The binder covers a patch made mostly of loops on nuclear receptor 2C2-associated protein, where phenylalanines and glycines lie among charged and polar side chains. It is an antibody Fv, with heavy and light variable domains.

Target: MAASVLCKDTITRVSSVLNRDVKQFGKQFLFDGREETCWNSDQGSSQWILVEFPKTVLVSQIHIQFQGGFSCSTCTLEGCQNDEEFVKVADIYPEDSNTLQRFSFSQHSVTKLKISFHKSTDFFGRIIVYHLDLLG

Starting design: VH: EVQLVQSGAEVKKPGSSVKVSCKASGGSLRDYVFSWVRQAPGQGLEWMGGIIPLFDIINYAQKFQGRVTITADESTSTAYMELSSLRSEDTAVYYCARMSLLPGDKSISWGQGTLVTVSS VL: NFMLTQPHSVSESPGKTVTISCTRSSGSIGDLTVYWYQQRPGSAPTTVIYRDNNRPSGVPDRFSGSIDSSSNSASLTISGLKTEDEADYYCQSFLSSEGLLVFGGGTKLTVL

Every structure and outcome here is predicted, and none comes from a measurement. Numbering is sequential along each chain. Binder residues are marked heavy or light, and all others are the target's. Each mutant is compared with its parent, the best design so far.

## Heavy D105S and light S97G

Problem: Heavy D105 in CDR-H3 has no stable target contact, and light S97 in CDR-L3 grazes G44 and S45. Is heavy D105S with light S97G predicted to be beneficial, detrimental or neutral?

Solution: Detrimental, so the parent stays. The mutant cannot be placed reliably on the target. Glycine may loosen CDR-L3, but either change could be responsible.

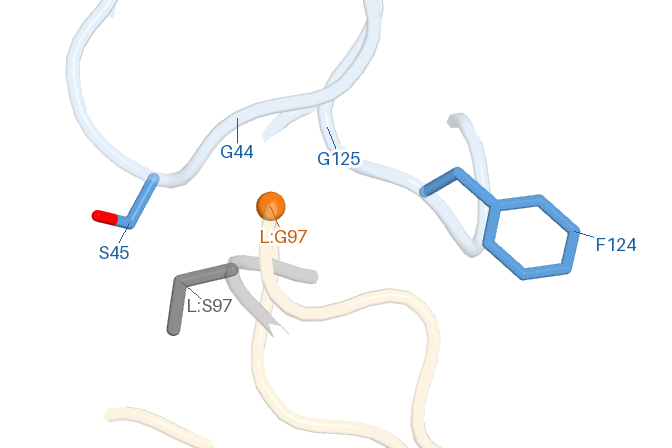
Light S97G, with the old residue in gray, the new in orange, and target G44, S45, F124 and G125 in blue. In every panel, a dashed line is a polar contact in that particular model; the description keeps to bonds found in a majority of the models.

## Heavy L54H and light G30L

Problem: Heavy L54 in CDR-H2 rests against Q67, while the backbone of light G30 in CDR-L1 hydrogen-bonds to K119. Is predicted binding diminished by heavy L54H with light G30L?

Solution: Yes, greatly, and both are dropped. No dependable bound structure emerges. Polar histidine may fit poorly where leucine sits, though its effect is not isolated.

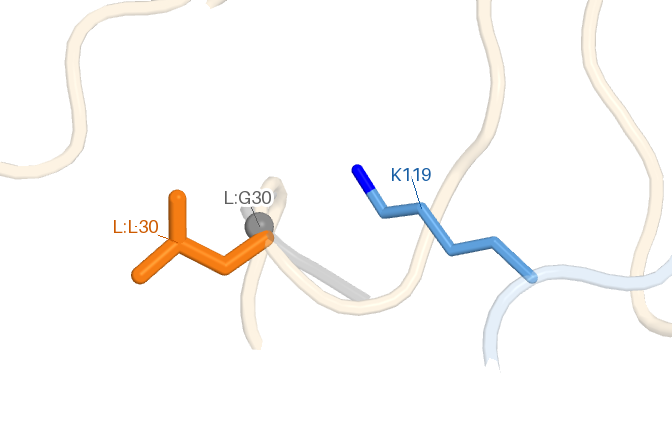
Light G30L near target K119, with the mutant laid onto the parent's pose.

## Heavy F55L and light Q92L

Problem: Heavy F55 in CDR-H2 lies against F70 and I128, and light Q92 in CDR-L3 brushes F123. Do heavy F55L and light Q92L together hurt or help modelled binding?

Solution: They hurt badly, and the parent stays. The binding geometry becomes uncertain. Leucine may cover the hydrophobic patch less well than a ring, and losing glutamine's polar group could also matter.

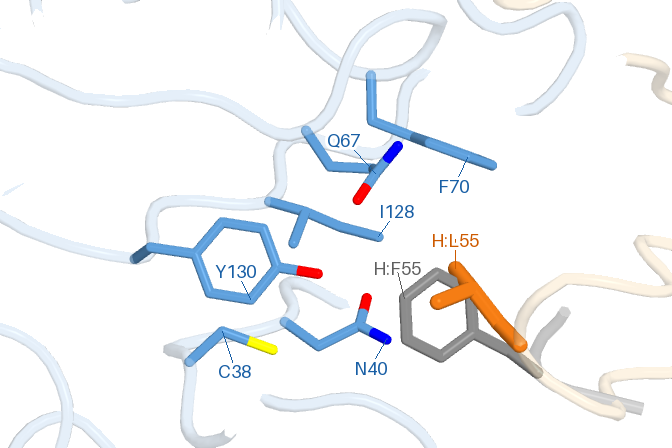
Heavy F55L among target C38, N40, Q67, F70, I128 and Y130.

## Heavy M99R

Problem: Heavy M99 in CDR-H3 only just reaches T121. What does heavy M99R do to the predicted strength of the complex?

Solution: It strengthens it, and this mutant becomes the parent. Arginine forms a salt bridge with D122, hydrogen-bonds to the G69 backbone and leans on F123. Its long, positively tipped side chain probably satisfies polar groups that methionine cannot. Elsewhere, heavy F55 gains contact with C38, while heavy N59 leaves F124.

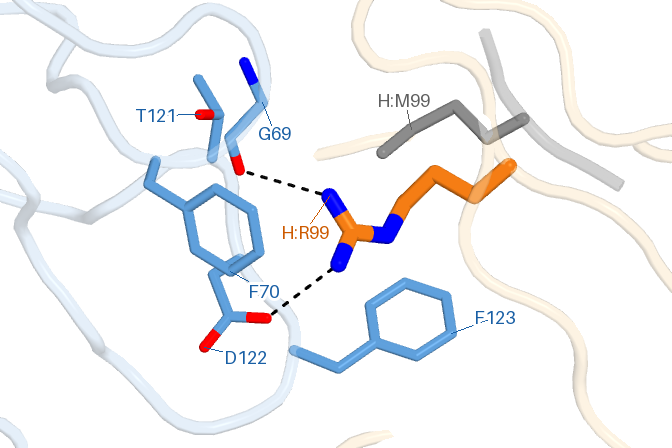
Heavy M99R beside target G69, F70, T121, D122 and F123.

## Light Q92K

Problem: Light Q92 sits at the fringe of F123. Is complex formation expected to be favoured or disfavoured by light Q92K?

Solution: Disfavoured, so glutamine stays. Lysine touches F123 just as faintly, leaving the loss unexplained by contacts. A charge may be awkward to accommodate at the base of CDR-L3.

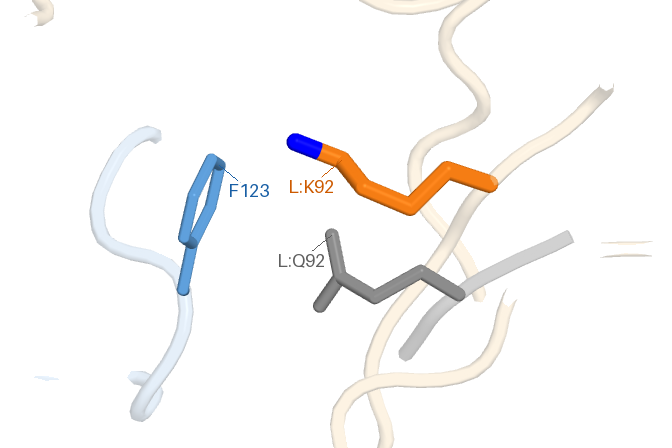
Light Q92K near target F123.

## Heavy F55Y

Problem: Heavy F55 now nestles against C38 and I128. Can you order heavy F55Y without worrying about losing binding?

Solution: No, binding is predicted to drop, and phenylalanine stays. Tyrosine keeps I128 but trades C38 for F25. The added hydroxyl may push the ring out of a snug, nonpolar seat.

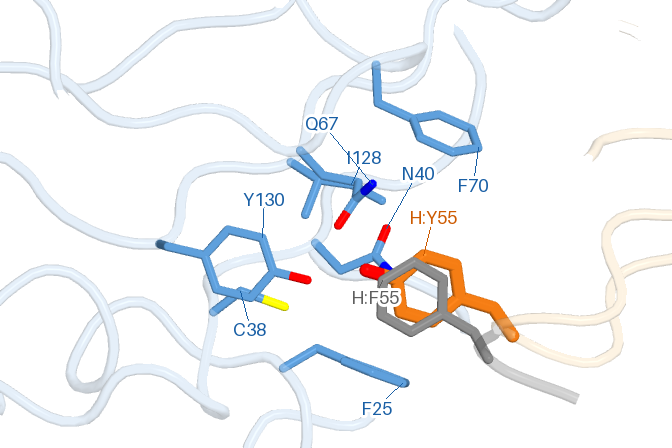
Heavy F55Y with target residues including F25, C38, F70 and I128.

## Heavy S100R and light G30P

Problem: Heavy S100 in CDR-H3 has no consistent target partner, and light G30 only skims K119 in this parent. Which label fits the prediction for heavy S100R with light G30P: beneficial, detrimental or neutral?

Solution: Strongly detrimental, and neither is kept. There is no trustworthy bound model to inspect. Arginine might crowd CDR-H3, or proline might restrict the CDR-L1 backbone unfavourably.

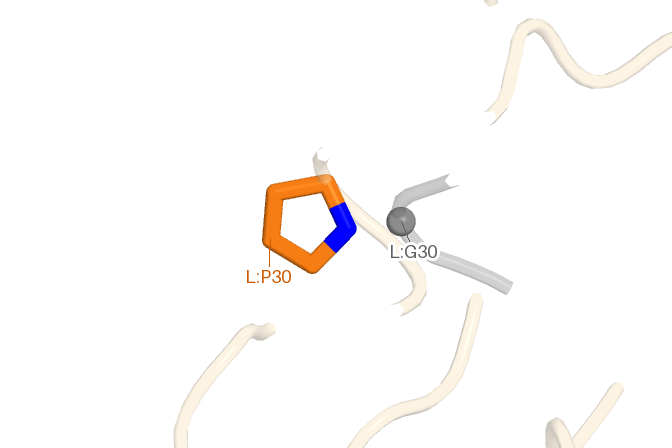
Light G30P, with no target residue close enough to be drawn.

## Heavy R99T

Problem: Heavy R99 engages the G69 backbone, the charge of D122 and the ring of F123. Is computed binding diminished in the heavy R99T mutant?

Solution: Yes, sharply, so arginine stays. The mutant finds no convincing placement. Short, uncharged threonine presumably cannot span these partners, and it cannot form the salt bridge.

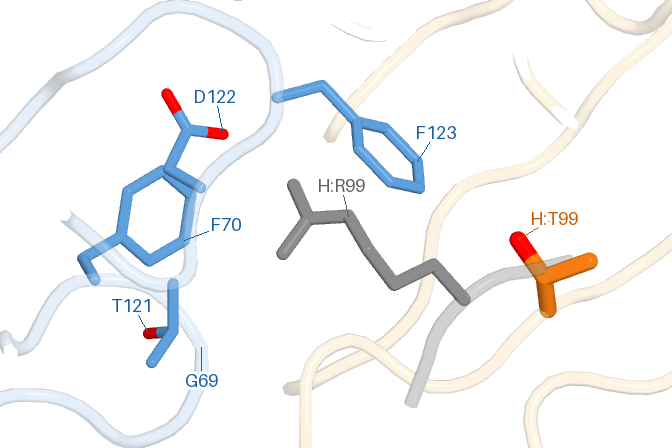
Heavy R99T beside target G69, F70, T121, D122 and F123.

## Heavy P103N and light Q92Y

Problem: Heavy P103 in CDR-H3 sits against target S97, and light Q92 still brushes F123. Should heavy P103N with light Q92Y hurt or help predicted binding?

Solution: The pair hurts and is discarded. Asparagine merely grazes D96, as tyrosine does F123. Heavy W47, I57 and N59 gain contacts with target F123, R126 and F124, respectively. However, heavy L54 leaves Q67, heavy F55 leaves C38, and heavy R99 loses its bridge to D122. The interface seems to shift at the expense of more valuable interactions.

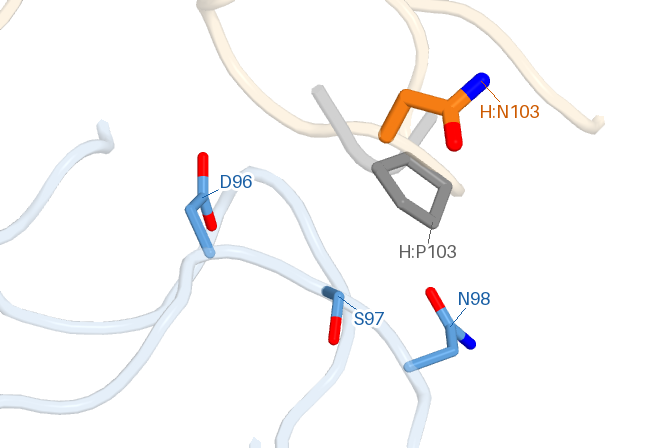
Heavy P103N near target D96, S97 and N98.

## Light T33F and light L100T

Problem: Light T33 in CDR-L1 has marginal contact with K119, as light L100 in CDR-L3 has with F124. What do light T33F and light L100T do to the modelled strength of the complex?

Solution: They strengthen it greatly, and both are carried forward. Light F33 spreads over K119, S120 and T121, while light T100 has no lasting target contact. Light L32 gains S45 and G125, and light R51 in CDR-L2 forms a salt bridge with D96. The ring plausibly covers surface that threonine cannot reach, but neither change is tested alone.

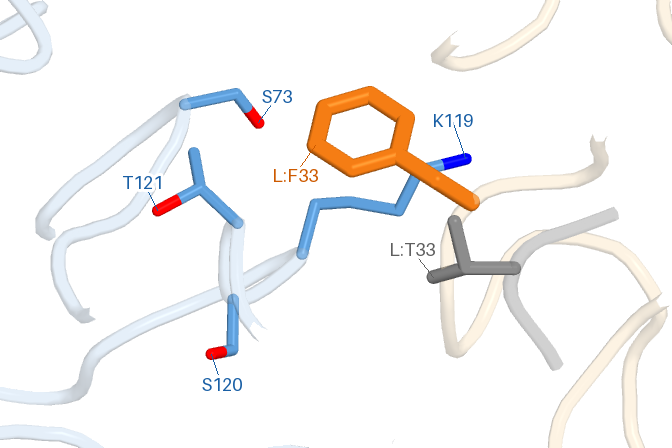
Light T33F with target S73, K119, S120 and T121.

## Heavy L54Y and heavy I108N

Problem: Heavy L54 meets Q67, and heavy I108 in CDR-H3 presses on F123. Do heavy L54Y and heavy I108N favour or disfavour predicted complex formation?

Solution: They strongly disfavour it, and the parent stays. Tyrosine only skims Y130, and asparagine scarcely reaches F123. Light L32 loses G125 and light F94 loses Q43, although heavy N59 gains F124 and light S96 gains G44. Giving up well-fitted aliphatic side chains is the likely cost, with each one's share unknown.

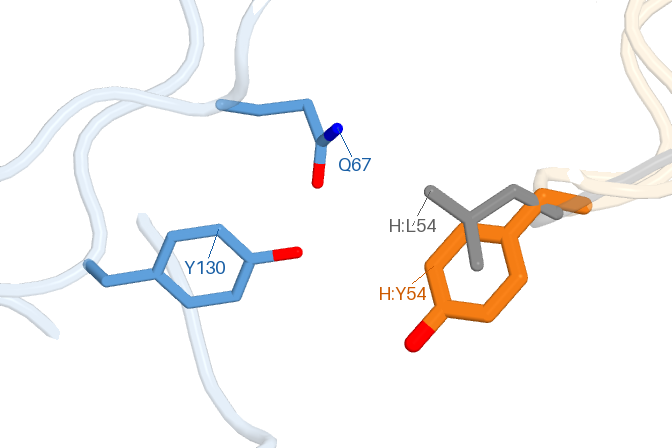
Heavy L54Y near target Q67 and Y130.

## Light G30W

Problem: In this parent, light G30 hydrogen-bonds to K119 through its backbone. Can you order light G30W without fear of losing binding?

Solution: Yes, predicted binding holds about steady, though the parent is retained. The backbone bond survives, and tryptophan adds no notable contact. Bulk thus seems tolerated here, which suggests that heavy L54H may have mattered more than light G30L in their earlier pairing.

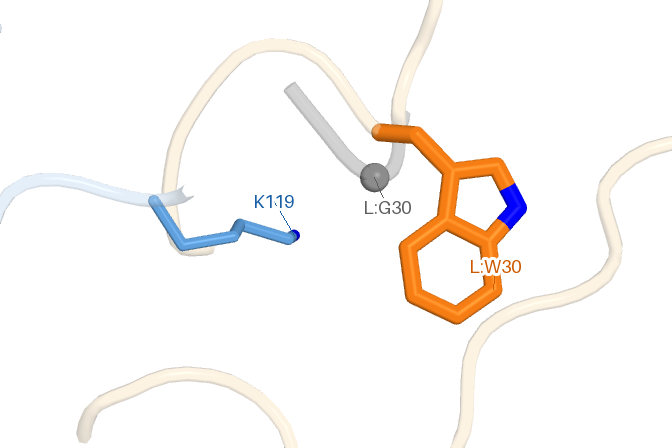
Light G30W near target K119.

## Light F94G

Problem: Light F94 in CDR-L3 lies against Q43, F123 and F124. Would you label the computed effect of light F94G beneficial, detrimental or neutral?

Solution: Beneficial, giving a new parent. Glycine keeps only a faint touch on F123. Heavy N59 gains F124, while light L32 loses S45 and light R51 loses T121. These contacts do not explain the gain. Removing the ring may relieve crowding or let the loop relax.

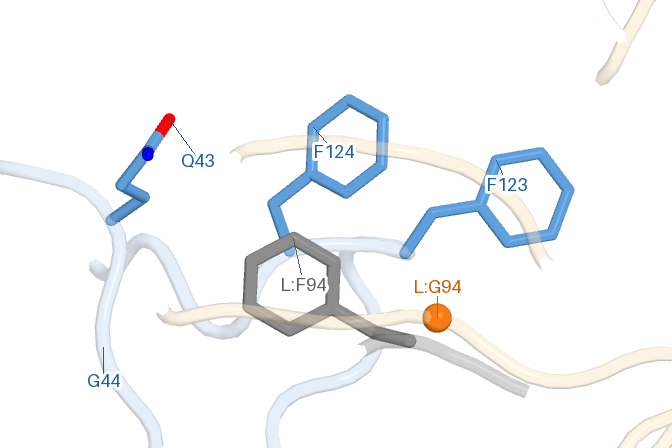
Light F94G beside target Q43, G44, F123 and F124.

## Heavy K106Y and light L95D

Problem: Heavy K106 in CDR-H3 rests on D96 and forms a salt bridge with it, while light L95 in CDR-L3 grazes F124. Is expected binding diminished by heavy K106Y with light L95D?

Solution: No, it is enhanced, and both are kept. Tyrosine lies against D96 and hydrogen-bonds to its backbone, while aspartate brushes F123 and F124. Light L32 gains F124, and light R51 regains T121. Because light R51 also pairs with D96, the lysine's charge may be dispensable, though either change could supply the gain.

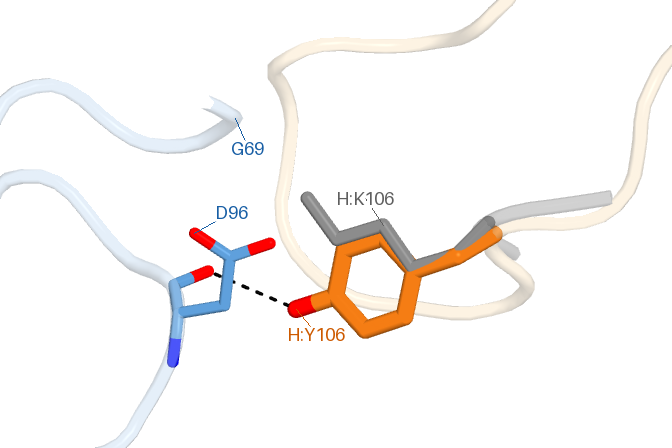
Heavy K106Y near target G69 and D96.

## What the target wants

The best design carries heavy M99R and K106Y with light T33F, F94G, L95D and L100T. It is predicted to bind far better than the start, and its interface is modelled with confidence.

Final design: VH: EVQLVQSGAEVKKPGSSVKVSCKASGGSLRDYVFSWVRQAPGQGLEWMGGIIPLFDIINYAQKFQGRVTITADESTSTAYMELSSLRSEDTAVYYCARRSLLPGDYSISWGQGTLVTVSS VL: NFMLTQPHSVSESPGKTVTISCTRSSGSIGDLFVYWYQQRPGSAPTTVIYRDNNRPSGVPDRFSGSIDSSSNSASLTISGLKTEDEADYYCQSGDSSEGTLVFGGGTKLTVL

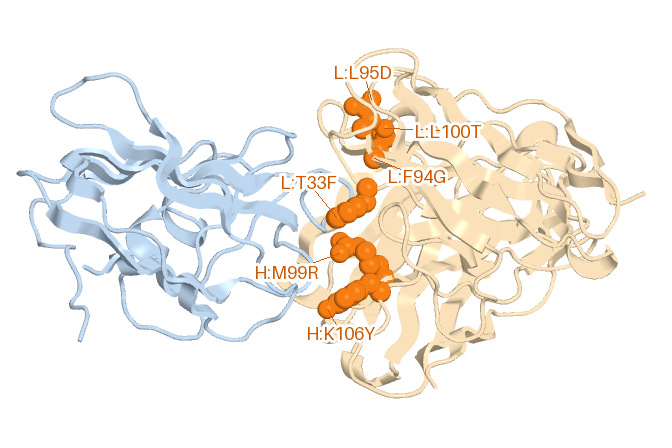
The final complex, with the target pale blue, the binder pale orange and side chains that differ from the start as orange spheres.

The predictions favour a hydrophobic surround for target F123 and F124, supplied by heavy W47 and I108 and light L32, Y35 and L101. Beside it, they favour arginine at heavy 99 to reach D122 and the G69 backbone. Phenylalanine suits heavy 55 against C38 and I128, while glycine outperforms phenylalanine at light 94.

Paired changes give more tentative support to aromatics at light 33, along K119 to T121, and at heavy 106, against D96. The same caution applies to keeping leucine at heavy 54, proline at heavy 103 and isoleucine at heavy 108. Light R51 and D52 provide opposite charges for target D96 and K119.

The predictions argue against a short, neutral residue at heavy 99, an added hydroxyl at heavy 55 and lysine in place of glutamine at light 92. Extra bulk brings no predicted benefit at light 30, where the backbone makes the contact.